Antibody replacements against a Mycolicibacterium DUF732 protein

The starting design is an antibody Fv bound in a model to a DUF732 domain-containing protein from Mycolicibacterium. All structures and outcomes here come from prediction, not measurement, and real binding may differ.

Target sequence: MAALLVGAGGVVAAAPANAGKDDDEFIELLDIEGVPYANETEVIRAGKQYCLDRSRPNANMGQVNNDVMTKMEWSISELQDFARSAMRTLC

Starting design: VH: EVKLVESGGGLVKPGGSLKLSCAASGFTVDEYYMSWVRQTADKRLEWVASINASGRTSYSGSVKGRFTISRDIARNILYLQMSSLRSEDTAMYYCARLDLDLKGLDYWGQGTLVTVSA VL: DVVVTQTPLSLPVSLGDQASISCRSSQSLRRSKRKNHLEWYLQKPGQSPKLLIYKVSNRASGVPDRFSGSGSGTDFTLKISRVEAEDLGVYYCFQVHNGIFTFGGGTKLEIK

Predicted complex (target, then binder):
Amino acid sequence: MAALLVGAGGVVAAAPANAGKDDDEFIELLDIEGVPYANETEVIRAGKQYCLDRSRPNANMGQVNNDVMTKMEWSISELQDFARSAMRTLC
Amino acid sequence: EVKLVESGGGLVKPGGSLKLSCAASGFTVDEYYMSWVRQTADKRLEWVASINASGRTSYSGSVKGRFTISRDIARNILYLQMSSLRSEDTAMYYCARLDLDLKGLDYWGQGTLVTVSA
Amino acid sequence: DVVVTQTPLSLPVSLGDQASISCRSSQSLRRSKRKNHLEWYLQKPGQSPKLLIYKVSNRASGVPDRFSGSGSGTDFTLKISRVEAEDLGVYYCFQVHNGIFTFGGGTKLEIK
Repeated sequence: MAALLVGAGGVVAAAPANAGKDDDEFIELLDIEGVPYANETEVIRAGKQYCLDRSRPNANMGQVNNDVMTKMEWSISELQDFARSAMRTLC
Repeated sequence: EVKLVESGGGLVKPGGSLKLSCAASGFTVDEYYMSWVRQTADKRLEWVASINASGRTSYSGSVKGRFTISRDIARNILYLQMSSLRSEDTAMYYCARLDLDLKGLDYWGQGTLVTVSA
Repeated sequence: DVVVTQTPLSLPVSLGDQASISCRSSQSLRRSKRKNHLEWYLQKPGQSPKLLIYKVSNRASGVPDRFSGSGSGTDFTLKISRVEAEDLGVYYCFQVHNGIFTFGGGTKLEIK
């Protein structure tokens, strides 16, 4: 989730200046960790969705994690590596 | 402050076994992606094995099935159990830490020599 | 599987010369073409390798600005604008693809 910055006299939407850079960093970490993914677009979307799901009030992280593991066909350790990479970059 | 010290190298016959240790200080071994990298006499570097923060391991094809990377978090030690050793496993074995922010092996030990000879 | 080819294998220079070292990786069919995961390491005589450049072009802490990295896709270059005695040793490029770590064969920078 992009940060929302409030400027003087108004609301300024969070600049996307780091959006592509954060995506690149995320993929770089996944590649280093060896987390398998079919394509970059899909896994970036999954990472951003993970950050959104995690930030919801009353988030059920057990369910969020199981849904990601099922969709991506990951083991628990691959999920852990994915989540850590998302937290360091996209979240 | 970060320091990596390898030990356990020596002379061993083909088919033998050896267990290397890497004592870490200045960080804990489960905070980082930890690797073993070896250097042969011709100065080539070859990645051997890694274990990441989650405990997930990976191995180069040349050692898979013969070597096992592991760690003792309480003692802050990384291990490499080597079995079925061959002459081509002769090398200086380095322990190295990968920093996920820098994306590089930022600290290396001084190495421990393994010689596999009849 | 990724193969990393480094050239030249030996690079004799005079102090103060420019030096250029090339690293070419084979293309993985399953790999993004994004520019990442290329590092350069220097191993001085009698020492362990040390990180010199990360993410293609970023100098590690304490690395002088005479070192620069560049490249994209499969072709990468390390340049040293004015070689000093402390720069002598063996240089390695390094890549990660799908959790597999691959070093180049090394380039020995040595005095003519």

Binder residues are marked HC (heavy chain) or LC (light chain) and numbered sequentially along each chain; unmarked residues are the target's.

The Fv sits on a mostly helical, acidic surface. HC Y33, HC L98, HC L100 and LC V96 surround I32. HC K103 forms salt bridges with E25 and E28, HC D101 with R88, and LC R31 with D31, while CDR-H2 reaches D81 and R84. This design is the first baseline, and each step is built on and compared with the best so far.

Step 1. Is LC G99→A predicted to weaken or strengthen binding to the target?

Result: It strengthens predicted binding greatly and becomes the baseline. This CDR-L3 residue's backbone hydrogen bond moves from D31 to I32, and HC R56 gains a salt bridge with E78, although LC K55 loses its bridge with E25. Alanine is less flexible than glycine and may steady the loop.

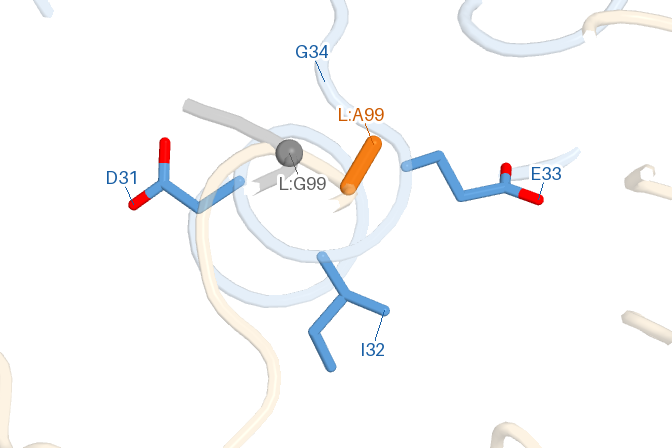
LC G99→A near D31, I32 and E33, with the old side chain gray, the new one orange and target residues blue. Only one of the repeated predictions is pictured each time, with dashes for its possible hydrogen bonds; a bond that most other predictions lack is treated as absent in the text.

Step 2. Would you expect LC H37→S to destabilise the complex?

Result: No, the complex is likely stabilised, and the replacement is kept. In CDR-L1, a histidine resting against E28 gives way to a serine with a backbone hydrogen bond to it. A small residue may fit more easily beside this helix.

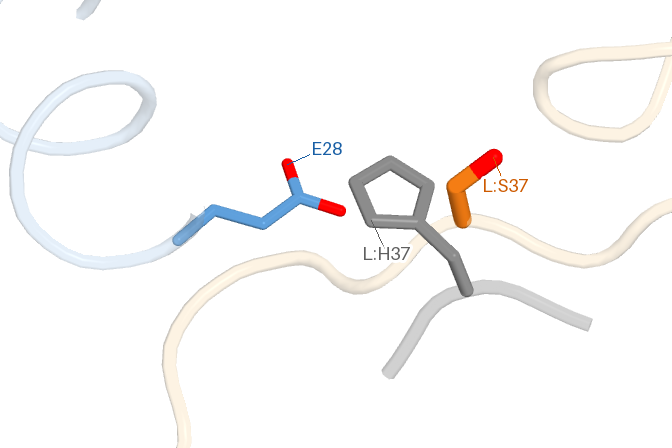
LC H37→S beside E28.

Step 3. Does HC L100→I / HC D101→R / LC R31→H make a better predicted binder?

Result: No, a far worse one in the model, so the baseline stays. In CDR-H3, isoleucine keeps the leucine's contact with R88 but loses L29 and E33. HC R101 gives up the salt bridge with R88, which now has the same charge. LC H31 loses the arginine's hold on D31, V35 and Y37. Any of these could contribute.

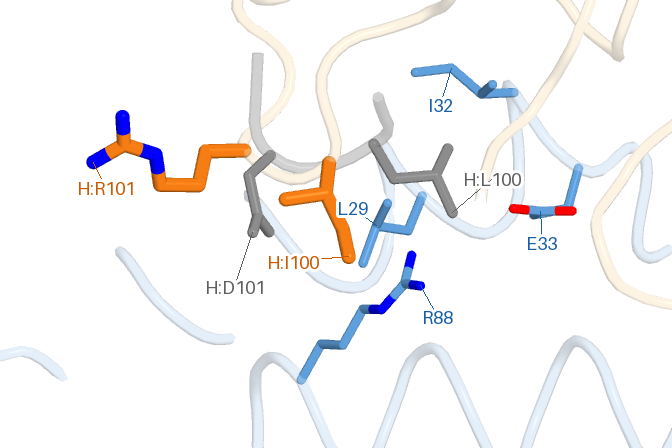
HC L100→I / HC D101→R with L29, I32, E33 and R88.

Step 4. What would you expect HC S54→D to do to binding strength, if anything?

Result: Probably weaken it severely, so it is dropped. The CDR-H2 serine touches S77 and hydrogen-bonds to D81 and R84. With aspartate, the model cannot place the binder reliably. Repulsion from D81 is a plausible cause.

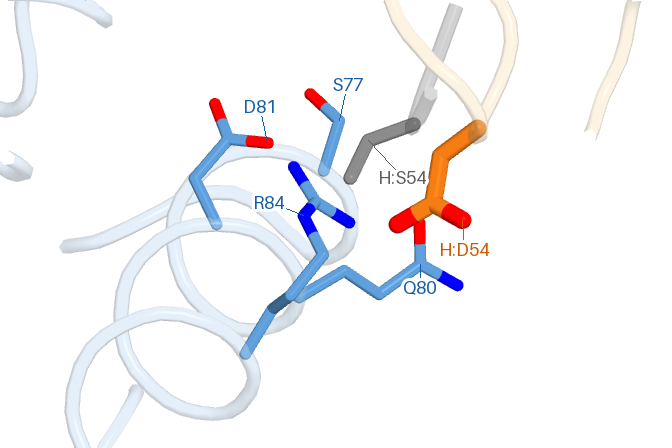
HC S54→D laid onto the earlier design's pose, near S77, D81 and R84.

Step 5. Does HC Y33→D / HC S58→H / HC K103→R weaken or strengthen modelled binding?

Result: It strengthens modelled binding, and all three replacements join the baseline. In CDR-H1, HC D33 trades the tyrosine's contacts with I32 and E33 for a salt bridge with R84, despite lying near negatively charged E33. HC H58 hydrogen-bonds to the E33 backbone, where serine had no lasting contact. HC R103 keeps the lysine's contacts and bridges E28 as well as E25. This step alone cannot divide the credit.

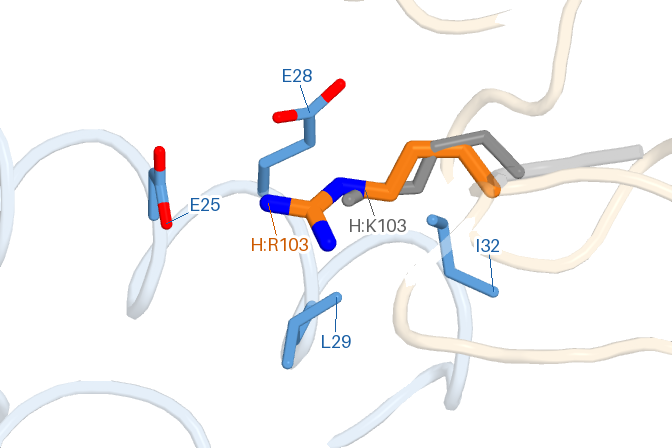
HC K103→R among E25, E28, L29 and I32.

Step 6. Would you expect HC R103→H / LC S37→Y / LC V96→W to destabilise the complex?

Result: Yes, it is likely destabilised, and the baseline holds. HC H103 exchanges the salt bridges for a hydrogen bond to E25 and loses L29. LC Y37 reaches E25 and lies against E28, which serine only grazes. LC W96 touches I32, as valine does. The bulky rings may crowd the site, though neither is tested alone.

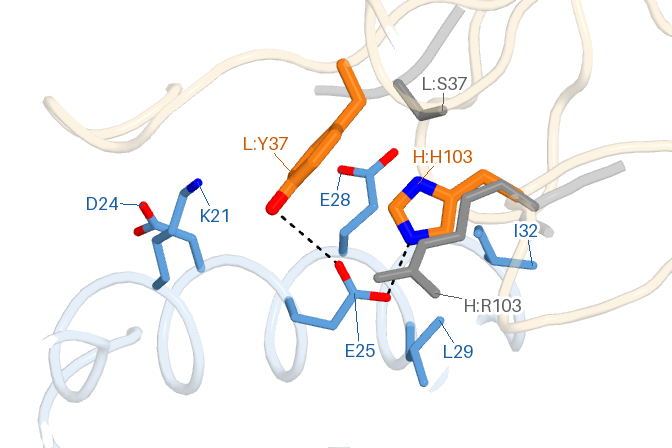
HC R103→H / LC S37→Y near E25, E28, L29 and I32.

Step 7. Is LC V96→E predicted to make this a better binder?

Result: No, a much worse one by prediction, and it is discarded. The CDR-L3 valine sits against I32; with glutamate, no trustworthy binding arrangement emerges. A charge is probably costly against a hydrophobic side chain flanked by acids.

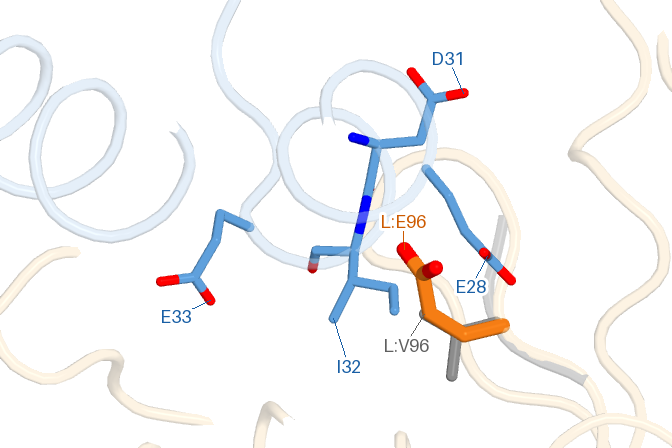
LC V96→E laid onto the earlier design's pose, near E28, D31, I32 and E33.

Step 8. How would you expect HC D33→L / HC A53→G / HC S54→G to affect binding strength?

Result: Probably weaken it, so the baseline stands. HC L33 touches I32 but forfeits the salt bridge with R84. HC G53 loses the alanine's contact with R84, and HC G54 loses the serine's hydrogen bond to D81. Together they seem to loosen the grip on that helix, and adjacent glycines may also make CDR-H2 floppier.

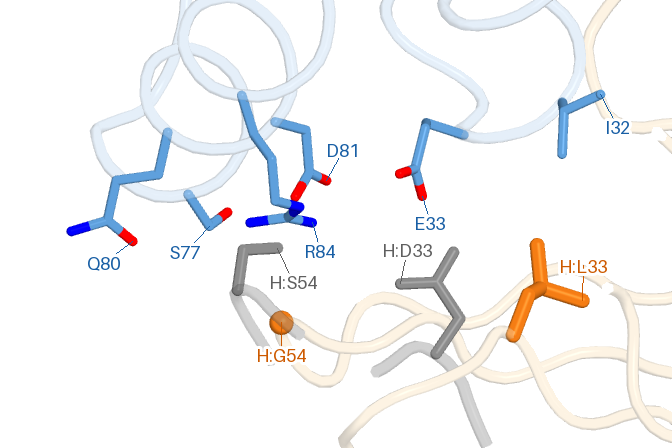
HC D33→L / HC S54→G with I32, E33, D81 and R84.

Step 9. Does LC S32→G weaken or strengthen predicted binding?

Result: Neither; predicted binding is about steady, and serine stays. Neither residue makes a lasting target contact at this CDR-L1 position, so there is probably little to lose.

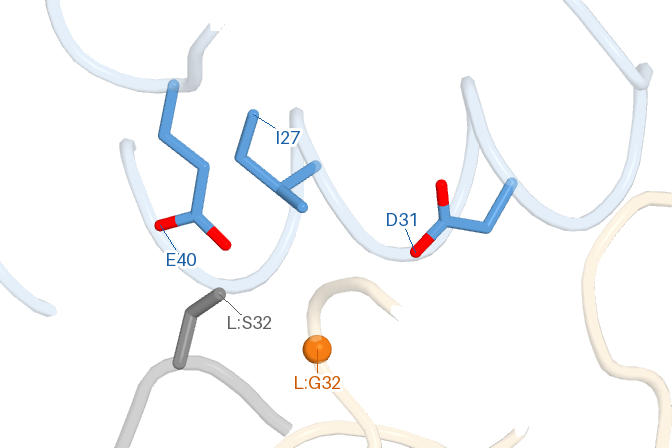
LC S32→G near I27, D31 and E40, with the old binder laid onto the new pose.

Step 10. Would you expect HC R103→I to destabilise the complex?

Result: Yes, it is likely destabilised, so arginine stays. Isoleucine still touches E28 and I32 but loses L29 and the salt bridges with E25 and E28. LC K55 also lets go of E25. A purely hydrophobic side chain seems to leave these acids poorly partnered.

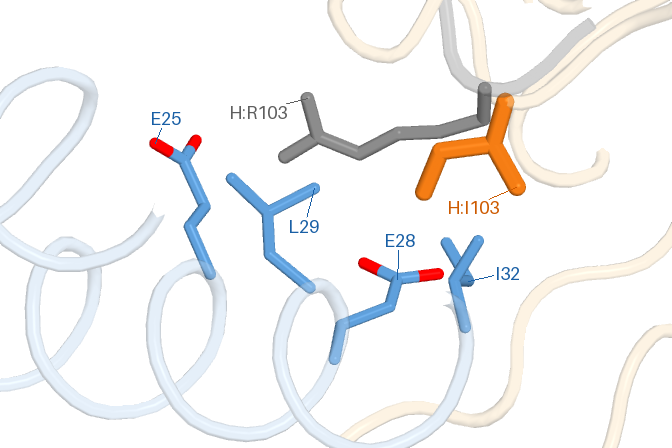
HC R103→I among E25, E28, L29 and I32.

Step 11. Does HC H58→S / LC N36→T / LC S37→H improve the binder in the model?

Result: No, it is predicted to be far worse and is set aside. HC S58 loses the hydrogen bond to the E33 backbone, as does nearby HC N52. LC T36 skims E28 just as asparagine does, while LC H37 touches I32 instead of grazing E28. Undoing step 2 may contribute, but no replacement is isolated here.

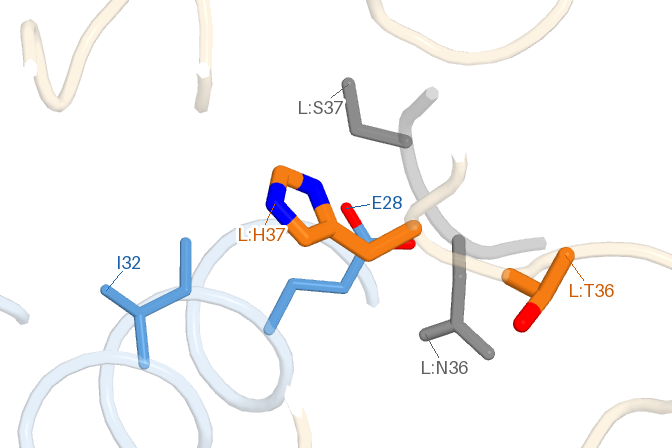
LC N36→T / LC S37→H beside E28 and I32.

Step 12. What, if anything, would you expect HC R103→H to do to binding strength?

Result: Probably next to nothing, and the baseline keeps arginine. Histidine loses the salt bridges and L29, but hydrogen-bonds to E25 and still lies against E28 and I32. Given isoleucine's showing, a polar group seems to be enough here. This also points to the LC replacements as the likelier trouble in step 6.

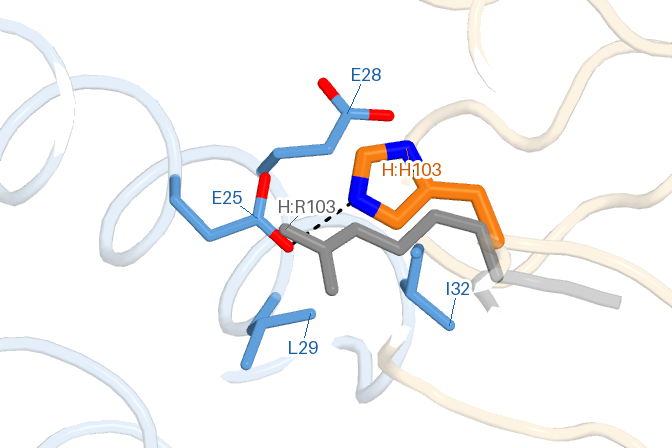
HC R103→H among E25, E28, L29 and I32.

Step 13. Is HC L100→Y expected to weaken or strengthen binding?

Result: It weakens predicted binding sharply and is not kept. Leucine nestles among L29, I32, E33 and R88, whereas tyrosine touches only R84 and R88. HC D33 also loses its salt bridge with R84. The ring is probably too large for the leucine's niche.

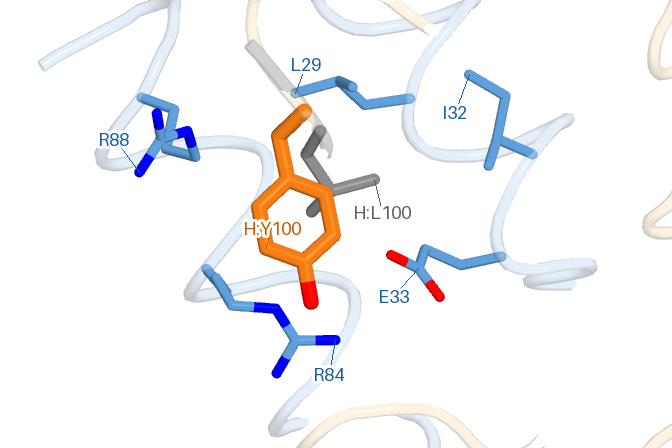
HC L100→Y with L29, I32, E33, R84 and R88.

Step 14. Would you expect HC S54→D / HC H58→S / HC R103→K to destabilise the complex?

Result: Yes, it is likely much less stable, and the baseline remains. The original residues engage D81, the E33 backbone and the E25 and E28 pair, respectively, but the variant's placement is too uncertain to read contacts. HC S54→D has this effect alone in step 4, so little can be inferred about the others.

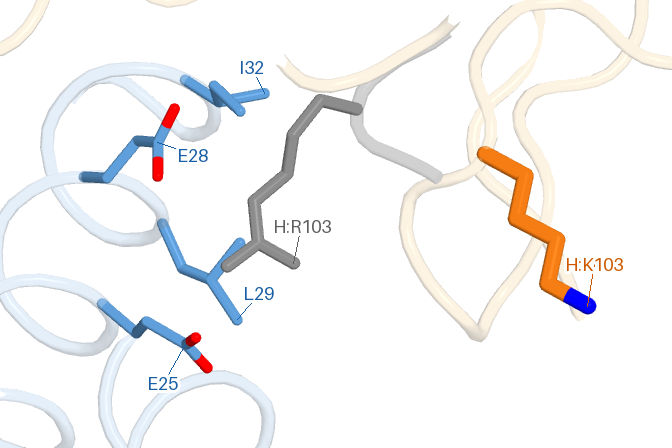
HC R103→K laid onto the earlier design's pose, near E25, E28, L29 and I32.

Step 15. Does HC D33→Y give a better predicted binder?

Result: No, a worse one in the model, so aspartate stays. Tyrosine touches I32 and hydrogen-bonds to its backbone, but the salt bridge with R84 goes, as does HC A53's contact there. Pairing with R84 appears to be worth more than extra contact with I32, consistent with steps 5 and 8.

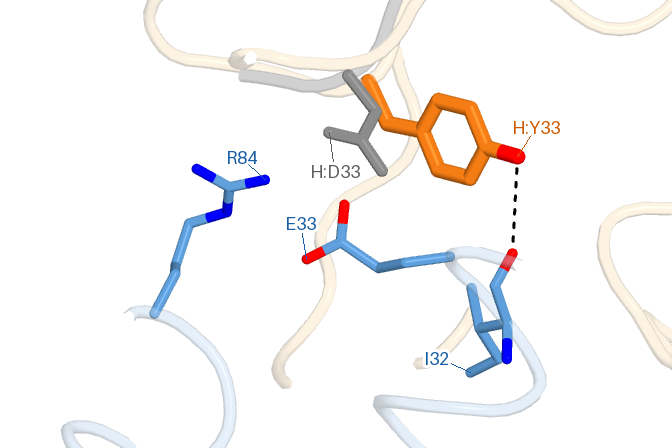
HC D33→Y with I32, E33 and R84.

Step 16. What change in binding strength, if any, would you expect from HC Y32→F / HC R56→G / LC R31→M?

Result: Probably almost none, and the baseline is unchanged. HC F32 loses a faint contact with R84. HC G56 only brushes S77, giving up the arginine's salt bridge with D81 and backbone hydrogen bonds with E33 and G34. LC M31 loses the bridge with D31. HC S54 gains a hydrogen bond to the S77 backbone and HC H58 touches G34, but the contacts do not really explain so little change.

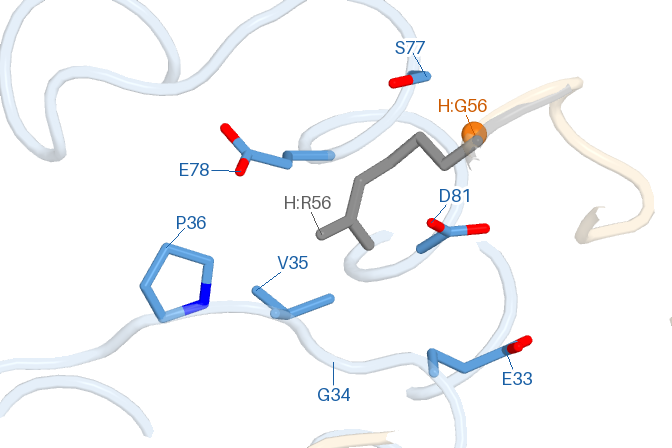
HC R56→G near E33, G34, S77, E78 and D81.

The best design overall comes from step 5 and carries HC Y33→D / HC S58→H / HC K103→R / LC H37→S / LC G99→A. It is predicted to bind far better than the start, with a confidently modelled interface.

Final design: VH: EVKLVESGGGLVKPGGSLKLSCAASGFTVDEYDMSWVRQTADKRLEWVASINASGRTHYSGSVKGRFTISRDIARNILYLQMSSLRSEDTAMYYCARLDLDLRGLDYWGQGTLVTVSA VL: DVVVTQTPLSLPVSLGDQASISCRSSQSLRRSKRKNSLEWYLQKPGQSPKLLIYKVSNRASGVPDRFSGSGSGTDFTLKISRVEAEDLGVYYCFQVHNAIFTFGGGTKLEIK

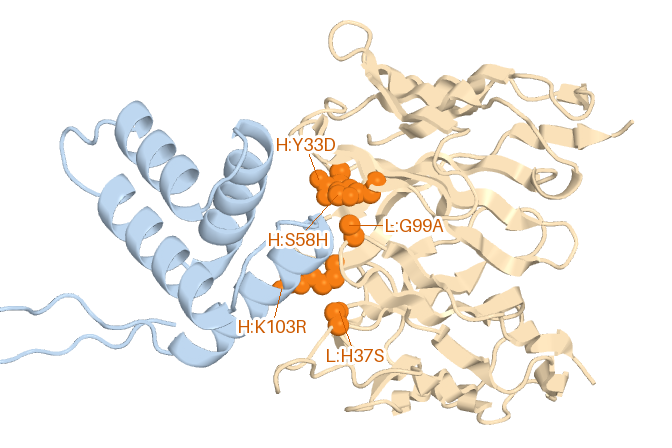
The whole final complex, with the target pale blue, the binder pale orange and side chains that differ from the start as orange spheres.

For this target, the predictions favor modest hydrophobic side chains around I32, notably leucine at HC 100 and valine at LC 96, ringed by polar partners. They favor aspartate at HC 33 for R84, serine at HC 54 for D81, and arginine or histidine at HC 103 for E25 and E28. Serine suits LC 37, and alanine suits LC 99. HC H58 against the E33 backbone and HC D101 against R88 look useful but are never tested alone. LC S32 tolerates glycine, and the salt bridges from HC R56 and LC R31 appear dispensable, at least in the combination tried.

The predictions disfavor acids at HC 54 and LC 96, tyrosine at HC 100 or HC 33, isoleucine at HC 103 and, less certainly, bulky rings at LC 37 and LC 96.